The target is a phosphoribosyltransferase domain-containing protein from the TACK group of archaea. Its family is best known for chemistry on ribose-phosphate compounds, as in nucleotide metabolism. The chain shown may be one domain of the full protein.

Target sequence: MVVDLEFISPSWDEIFDMCLEGANKIQGLGINFDMMIALSRGGLVPGRIISDLLEISDIIILNVKYYLGIGKRADKPRITEFVRTSISSKNVLVVDDVVDSGESIKATIEYLRSFNPRTLKVFTLHVKPHRIFNPDIYIKETGAWIIYPWELLECFKELEYRGFNVDQIAEQTGLKKEVLHKVKRLYEGRREKEQV

The binder is an antibody Fv, with a heavy chain (HC) and a light chain (LC). Residues are numbered sequentially along each chain, not by an antibody scheme.

Starting binder sequence: VH: QVQLVQSGGGLVQPGGSLRVSCAASGFTLAKARMDWVRQAPGKGFEWVGRSRKETADFTTEYAASVRGRFTISRHTSEDLLYLELNTVKTEDTAVYFCAREVVLANAAGQLSLLLAIWGQGTMVTVSS VL: DIQMTQSPSSVSASVGDRVIITCRASQGIGDRLAWYQQKPGRAPRLLIYDASFLLSGVPSRFSGRGSGTEFTLTINSLQPEDFATYYCQQIHSDPYTFGGGTKVEIK

The site joins two parts of the target: its first few residues, M1 to F7, and a later stretch from L159 to G174, with W145 close by. It is a mixed surface. Target V2, L5, F7, W145 and F164 offer hydrophobic contacts, while D4 and E171 carry negative charge and R162 positive charge.

In the starting model, HC does most of the work. R33, R52, K53, T55 and A56 gather around target E171. The long CDR-H3 covers the rest: R100 forms a salt bridge with target D4, V103 runs along D4 and L5, and L111 sits among L5, F7, W145 and F164. LC adds only R32, which bonds to the backbone of target R162, and L55, which rests against V2.

Every structure and every verdict on binding here is computed, not measured at the bench. Each design is compared with the parent sequence, meaning the best one so far.

### Design 1: HC K53->Y and V103->Y

This design carries two mutations, K53->Y in CDR-H2 and V103->Y in CDR-H3, and is less likely to bind, by the model. The parent sequence stays as it is. In the parent, the K53 backbone bonds to target E171 and its side chain to Q172. V103 bonds through its backbone to D4 and L5 and packs against L5 and F7. The new model is too uncertain to show what replaces these contacts. One possible reason is size, since tyrosine is much bulkier than valine. The two mutations can't be separated.

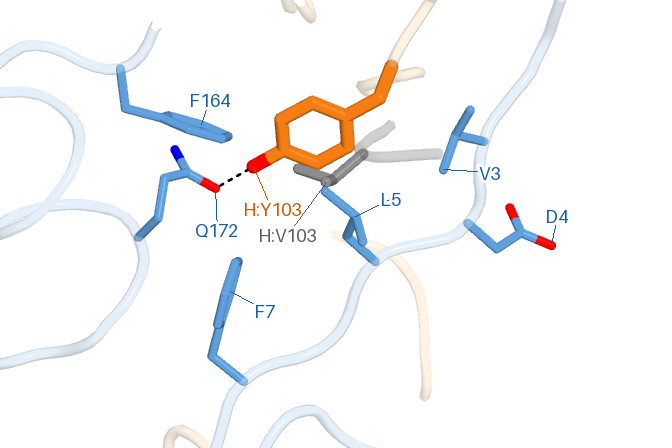
HC V103->Y in close-up, with the old side chain in gray, the new one in orange and target residues V3, D4, L5, F7, F164 and Q172 in blue. In every panel, a dashed line is a polar contact in that particular model; the text goes by what most predictions agree on, which may be fewer bonds.

### Design 2: HC L111->F

The single mutation L111->F, in CDR-H3, is predicted to stabilize the complex, and it becomes part of the parent sequence. L111 already touches target L5, F7, W145 and F164. F111 keeps all four, adds L159 and R162, and forms a backbone-to-backbone bond with R162. Nearby, the Q110 side chain now bonds to the backbone of Y161, V103 trades F7 for F164, and L113 loses its packing on F164. The likely reason is that a larger, aromatic side chain covers more of this hydrophobic patch.

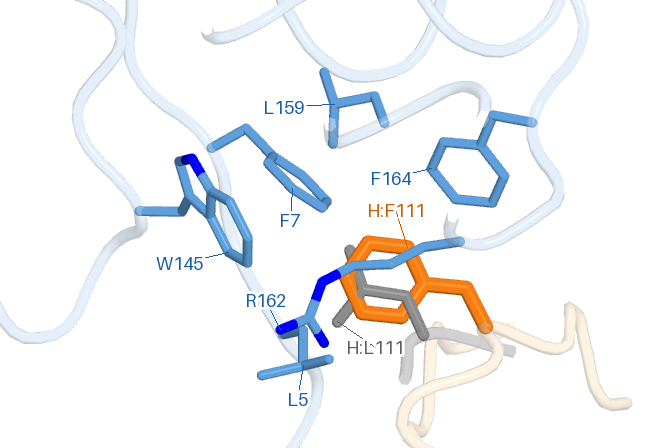
HC L111->F beside target L5, F7, W145, L159, R162 and F164.

### Design 3: HC T55->S, R100->Y and L113->F

Three mutations arrive together here: T55->S in CDR-H2, and R100->Y and L113->F in CDR-H3. The design is more likely to bind, by the model, so all three join the parent sequence. S55 keeps the side-chain bond to the backbone of target E171 but gives up packing on G174. Y100 replaces a salt bridge to D4 with a hydrogen bond and packing. F113 packs on F164, Q168 and Q172, where L113 makes only slight contact with the last two. R52 also gains a salt bridge with E171, while R33 no longer packs there. The added aromatic surface may help, but no single mutation can claim the gain.

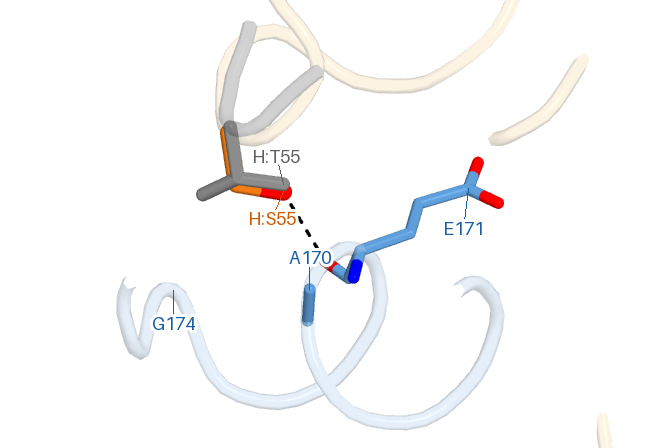
HC T55->S near target A170, E171 and G174.

### Design 4: HC Q110->M

Q110->M, in CDR-H3, leaves predicted binding about level with the parent sequence, which is kept. The Q110 side chain bonds to the backbone of target Y161 and packs on R162. M110 keeps the packing but loses the bond, as expected of a side chain that can't hydrogen-bond well. Since this mutation is tested alone, it suggests that the bond to Y161 adds little to the prediction.

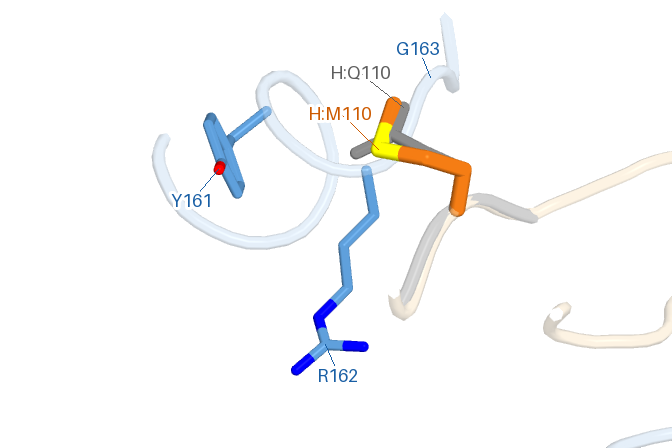
HC Q110->M near target Y161, R162 and G163.

### Design 5: LC S52->E

In CDR-L2, S52->E makes no real difference to predicted binding, and the parent sequence carries on. Neither S52 nor E52 holds a steady contact with the target. The mutation adds a negative charge, but apparently too far from the interface to matter.

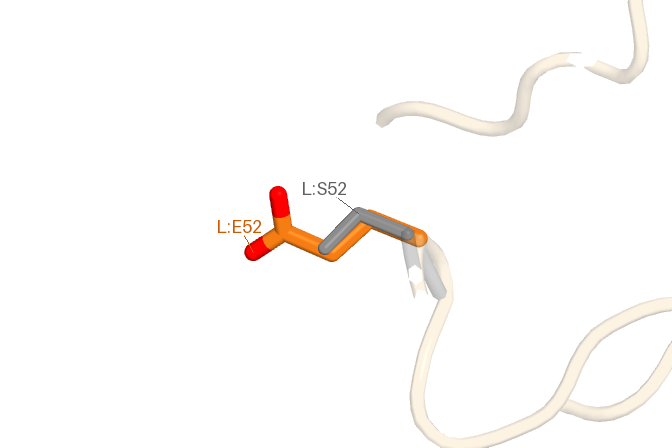
LC S52->E, with no target residue close enough to be drawn.

### Design 6: HC K31->R, S55->N and Y100->K

This design combines K31->R in CDR-H1, S55->N in CDR-H2 and Y100->K in CDR-H3. It is far less likely to bind, by the model, and is not carried forward. Residue 31 has no steady contact before or after. N55 keeps the bond to the backbone of target E171 and adds packing on G174. K100 forms a salt bridge with D4 in place of the hydrogen bond and packing of Y100. Elsewhere, R33 gains packing on E171 and V102 on V2. The contacts listed don't explain so large a drop, and the blame can't be assigned to one mutation.

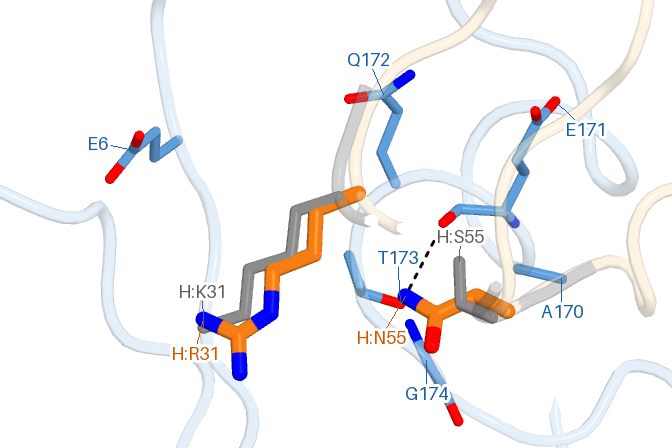
HC K31->R and S55->N, with target E6, A170, E171, Q172, T173 and G174.

### Design 7: HC R52->I, V102->A and L104->N

With R52->I in CDR-H2 and V102->A and L104->N in CDR-H3, the complex is predicted to be destabilized, and the parent sequence stands. I52 still packs on target E171 but loses the salt bridge, because isoleucine has no charge to offer. That is a plausible part of the loss. A102 still packs on D4, and N104 on V2. Around them, K53 loses its backbone bond to E171 but packs on Q172, F113 lets go of Q172, and L114 picks up V2.

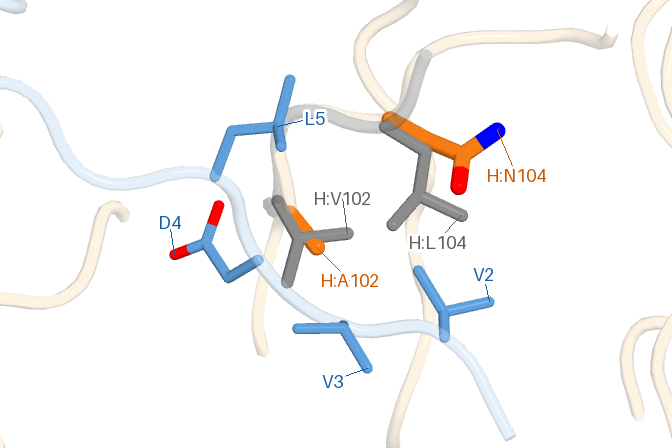
HC V102->A and L104->N, with target V2, V3, D4 and L5.

### Design 8: HC F111->L and F113->N, LC G30->D

Two CDR-H3 mutations, F111->L and F113->N, are joined by G30->D in CDR-L1. By the model, this design is far less likely to bind, so the parent sequence is unchanged. L111 keeps its backbone bond to target R162 and its packing on R162 and F164, but loses L5, F7, W145 and L159. N113 has only light contact with F164, Q168 and Q172. LC residue 30 has no steady contact either way. Losing two aromatic side chains from a hydrophobic patch is a likely reason, though the design doesn't show which matters more.

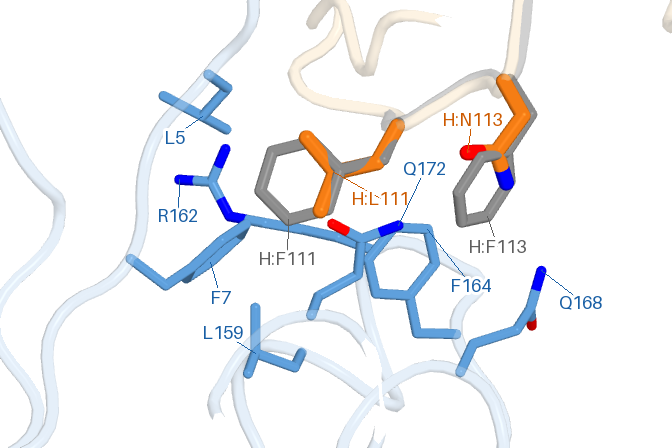
HC F111->L and F113->N, with target L5, F7, L159, R162, F164, Q168 and Q172.

### Design 9: HC S55->D, Q110->N and F111->N

S55->D in CDR-H2 is combined with Q110->N and F111->N in CDR-H3, and the result is predicted to destabilize the complex severely. The parent sequence remains. At stake are the S55 bond to the backbone of target E171, the Q110 contacts with Y161 and R162, and the broad packing of F111. The model gives no reliable picture of the new contacts. D55 would place a negative charge near the negative E171, which may contribute, but the three mutations are not tested apart.

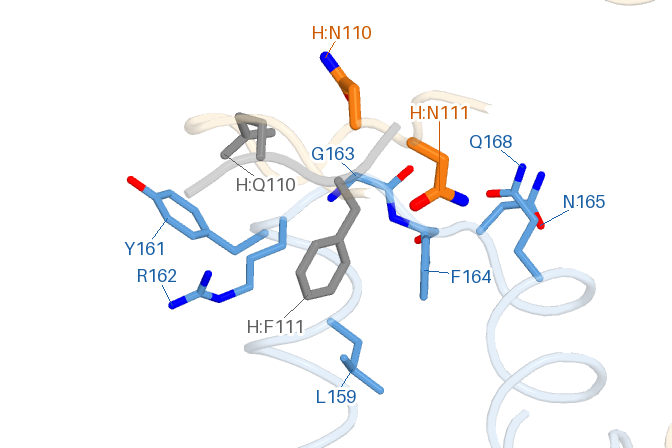
HC Q110->N and F111->N laid onto the parent's pose, with target L159, Y161, R162, G163, F164, N165 and Q168.

### Design 10: HC A30->S

A30->S, in CDR-H1, is about as likely to bind as the parent sequence, by the model, and is not adopted. Neither alanine nor serine makes a steady contact with the target here. A small change in polarity away from the interface would be expected to have little effect.

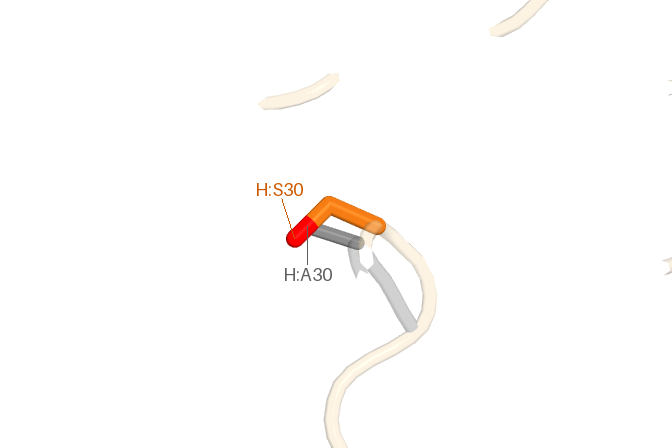
HC A30->S, with no target residue close enough to be drawn.

### Design 11: HC R33->Y, V102->I and G109->I

The mutations are R33->Y in CDR-H1 and V102->I and G109->I in CDR-H3. Together they make binding far less likely, by the model, and none is kept. In the parent, R33 forms a salt bridge with target E171, V102 packs on D4, and the G109 backbone bonds to R162. The new pose is too uncertain to read. Tyrosine lacks the positive charge that pairs R33 with E171, which is one possible cause among three mutations.

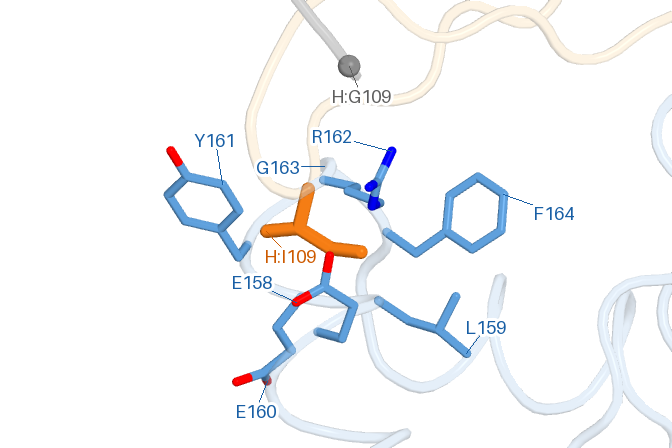
HC G109->I laid onto the parent's pose, with target E158, L159, E160, Y161, R162, G163 and F164.

### Design 12: HC L104->I

Changing L104->I in CDR-H3 has almost no effect on predicted binding, and the parent sequence holds its place. L104 packs on target V2, while I104 only grazes V2 and L5. F113 also gives up its packing on Q172. Leucine and isoleucine are similar in size and hydrophobicity, which fits the flat result.

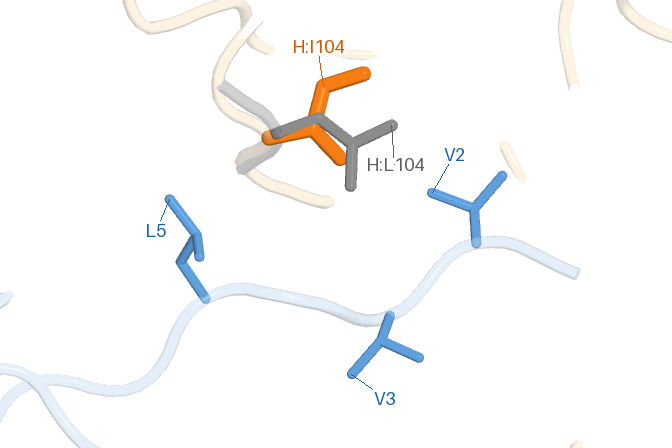
HC L104->I near target V2, V3 and L5.

### Design 13: HC K53->I, F111->I and I117->W

K53->I in CDR-H2 is paired with F111->I and I117->W in CDR-H3. This set is predicted to destabilize the complex by a wide margin, so the parent sequence goes on unchanged. K53 holds target E171 and Q172, F111 fills the hydrophobic patch, and I117 makes slight contact with V2. No dependable pose shows what becomes of them. I111 stays hydrophobic but lacks an aromatic ring, a possible reason that the design can't isolate.

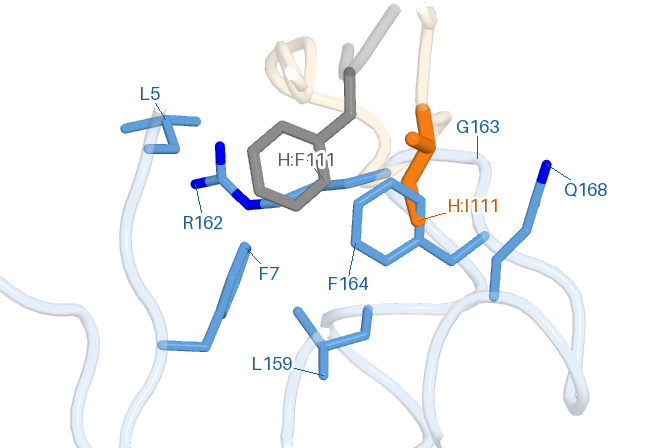
HC F111->I laid onto the parent's pose, with target L5, F7, L159, R162, G163, F164 and Q168.

### Design 14: HC R33->Y and V103->A

Here R33->Y in CDR-H1 comes with V103->A in CDR-H3, and the design is far less likely to bind, by the model. It is set aside. The parent's R33 pairs with target E171. V103 bonds through its backbone to D4 and L5 and packs on L5 and F164. The new contacts can't be read with confidence. Alanine is smaller than valine and offers less packing surface, which may matter, but R33->Y could equally be responsible.

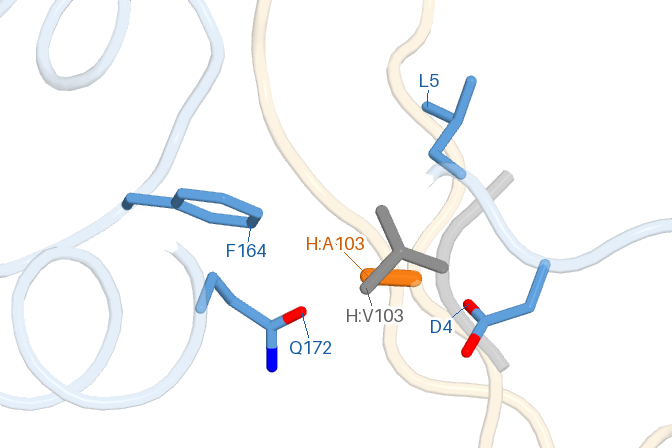
HC V103->A laid onto the parent's pose, with target D4, L5, F164 and Q172.

### Design 15: HC Y100->V, L104->R and F111->M

All three mutations, Y100->V, L104->R and F111->M, lie in CDR-H3. The complex is predicted to be strongly destabilized, and the parent sequence is retained. Y100 bonds to and packs on target D4, L104 packs on V2, and F111 spans the hydrophobic patch. Their replacements have no trustworthy pose. Valine can't make the side-chain hydrogen bond that Y100 makes to D4, one likely loss among several.

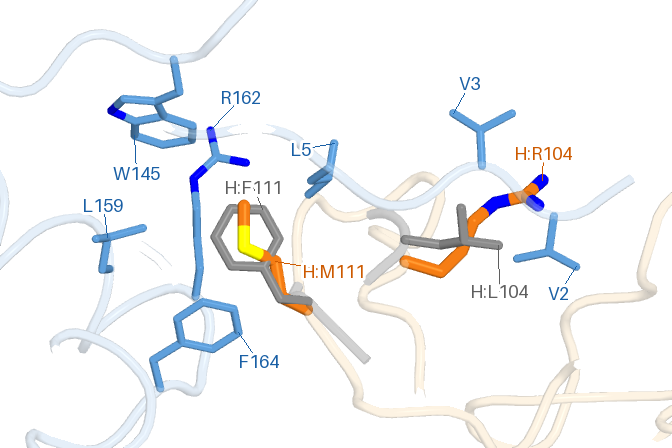
HC L104->R and F111->M, with target V2, V3, L5, W145, L159, R162 and F164.

### Design 16: HC A105->L and A108->N

A105->L and A108->N, both in CDR-H3, make a design that is more likely to bind, by the model, and it becomes the new parent sequence. Neither alanine has a steady contact with the target. L105 now grazes W145 and R162, while N108 still makes no steady contact. The Q110 side chain loses its bond to the backbone of Y161. A larger hydrophobic side chain near W145 may help, but such slight contacts don't fully explain the gain.

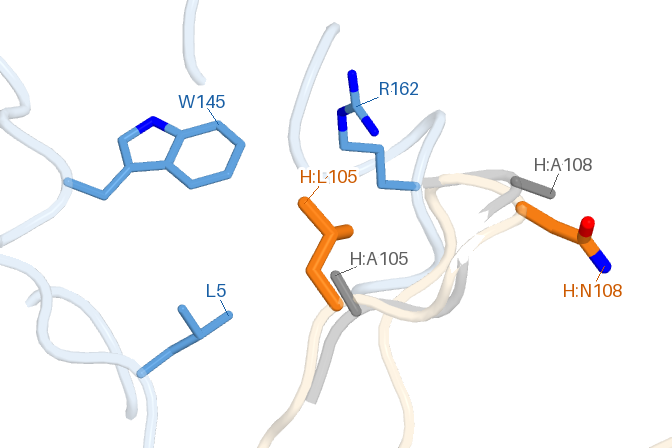
HC A105->L and A108->N, with target L5, W145 and R162.

### The best design

Design 16 is the overall best, and is predicted to bind far better than the starting sequence. It carries HC T55->S, R100->Y, A105->L, A108->N, L111->F and L113->F. LC is unchanged.

Final binder sequence: VH: QVQLVQSGGGLVQPGGSLRVSCAASGFTLAKARMDWVRQAPGKGFEWVGRSRKESADFTTEYAASVRGRFTISRHTSEDLLYLELNTVKTEDTAVYFCAYEVVLLNANGQFSFLLAIWGQGTMVTVSS VL: DIQMTQSPSSVSASVGDRVIITCRASQGIGDRLAWYQQKPGRAPRLLIYDASFLLSGVPSRFSGRGSGTEFTLTINSLQPEDFATYYCQQIHSDPYTFGGGTKVEIK

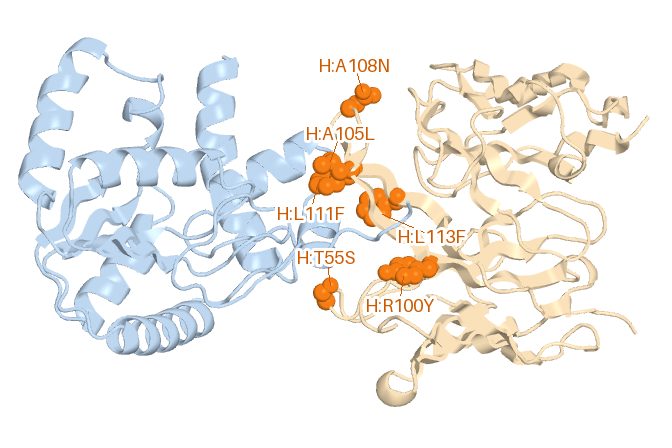
The whole final complex, with the target in pale blue, the binder in pale orange and the side chains that differ from the start as orange spheres.

### What this target wants from a binder

The predictions favor an aromatic side chain at HC 111, set among target L5, F7, W145, L159, R162 and F164. Phenylalanine beats leucine there in a direct test, and designs with leucine, asparagine, isoleucine or methionine all fall far behind, though always alongside other mutations. Phenylalanine at 113 and tyrosine at 100 also belong to the best design, but their separate shares are unknown.

Around target E171, the predictions favor positive charge at HC 33 and 52, lysine at 53, and a small side chain at 55 that can hydrogen-bond. Tyrosine at 33 appears in two designs that do far worse, and a negative charge at 55 in another. None of these is tested alone.

Valine at 103 looks well sized for its place beside D4 and L5, since designs with tyrosine or alanine there both lose ground, again in company. HC 110 and 104 are more forgiving: methionine and isoleucine, respectively, change little on their own. The same holds for HC 30 and LC 52, which sit away from the target.

What to avoid, then, is trading the aromatic core for smaller or polar side chains, or removing the positive charges that face E171.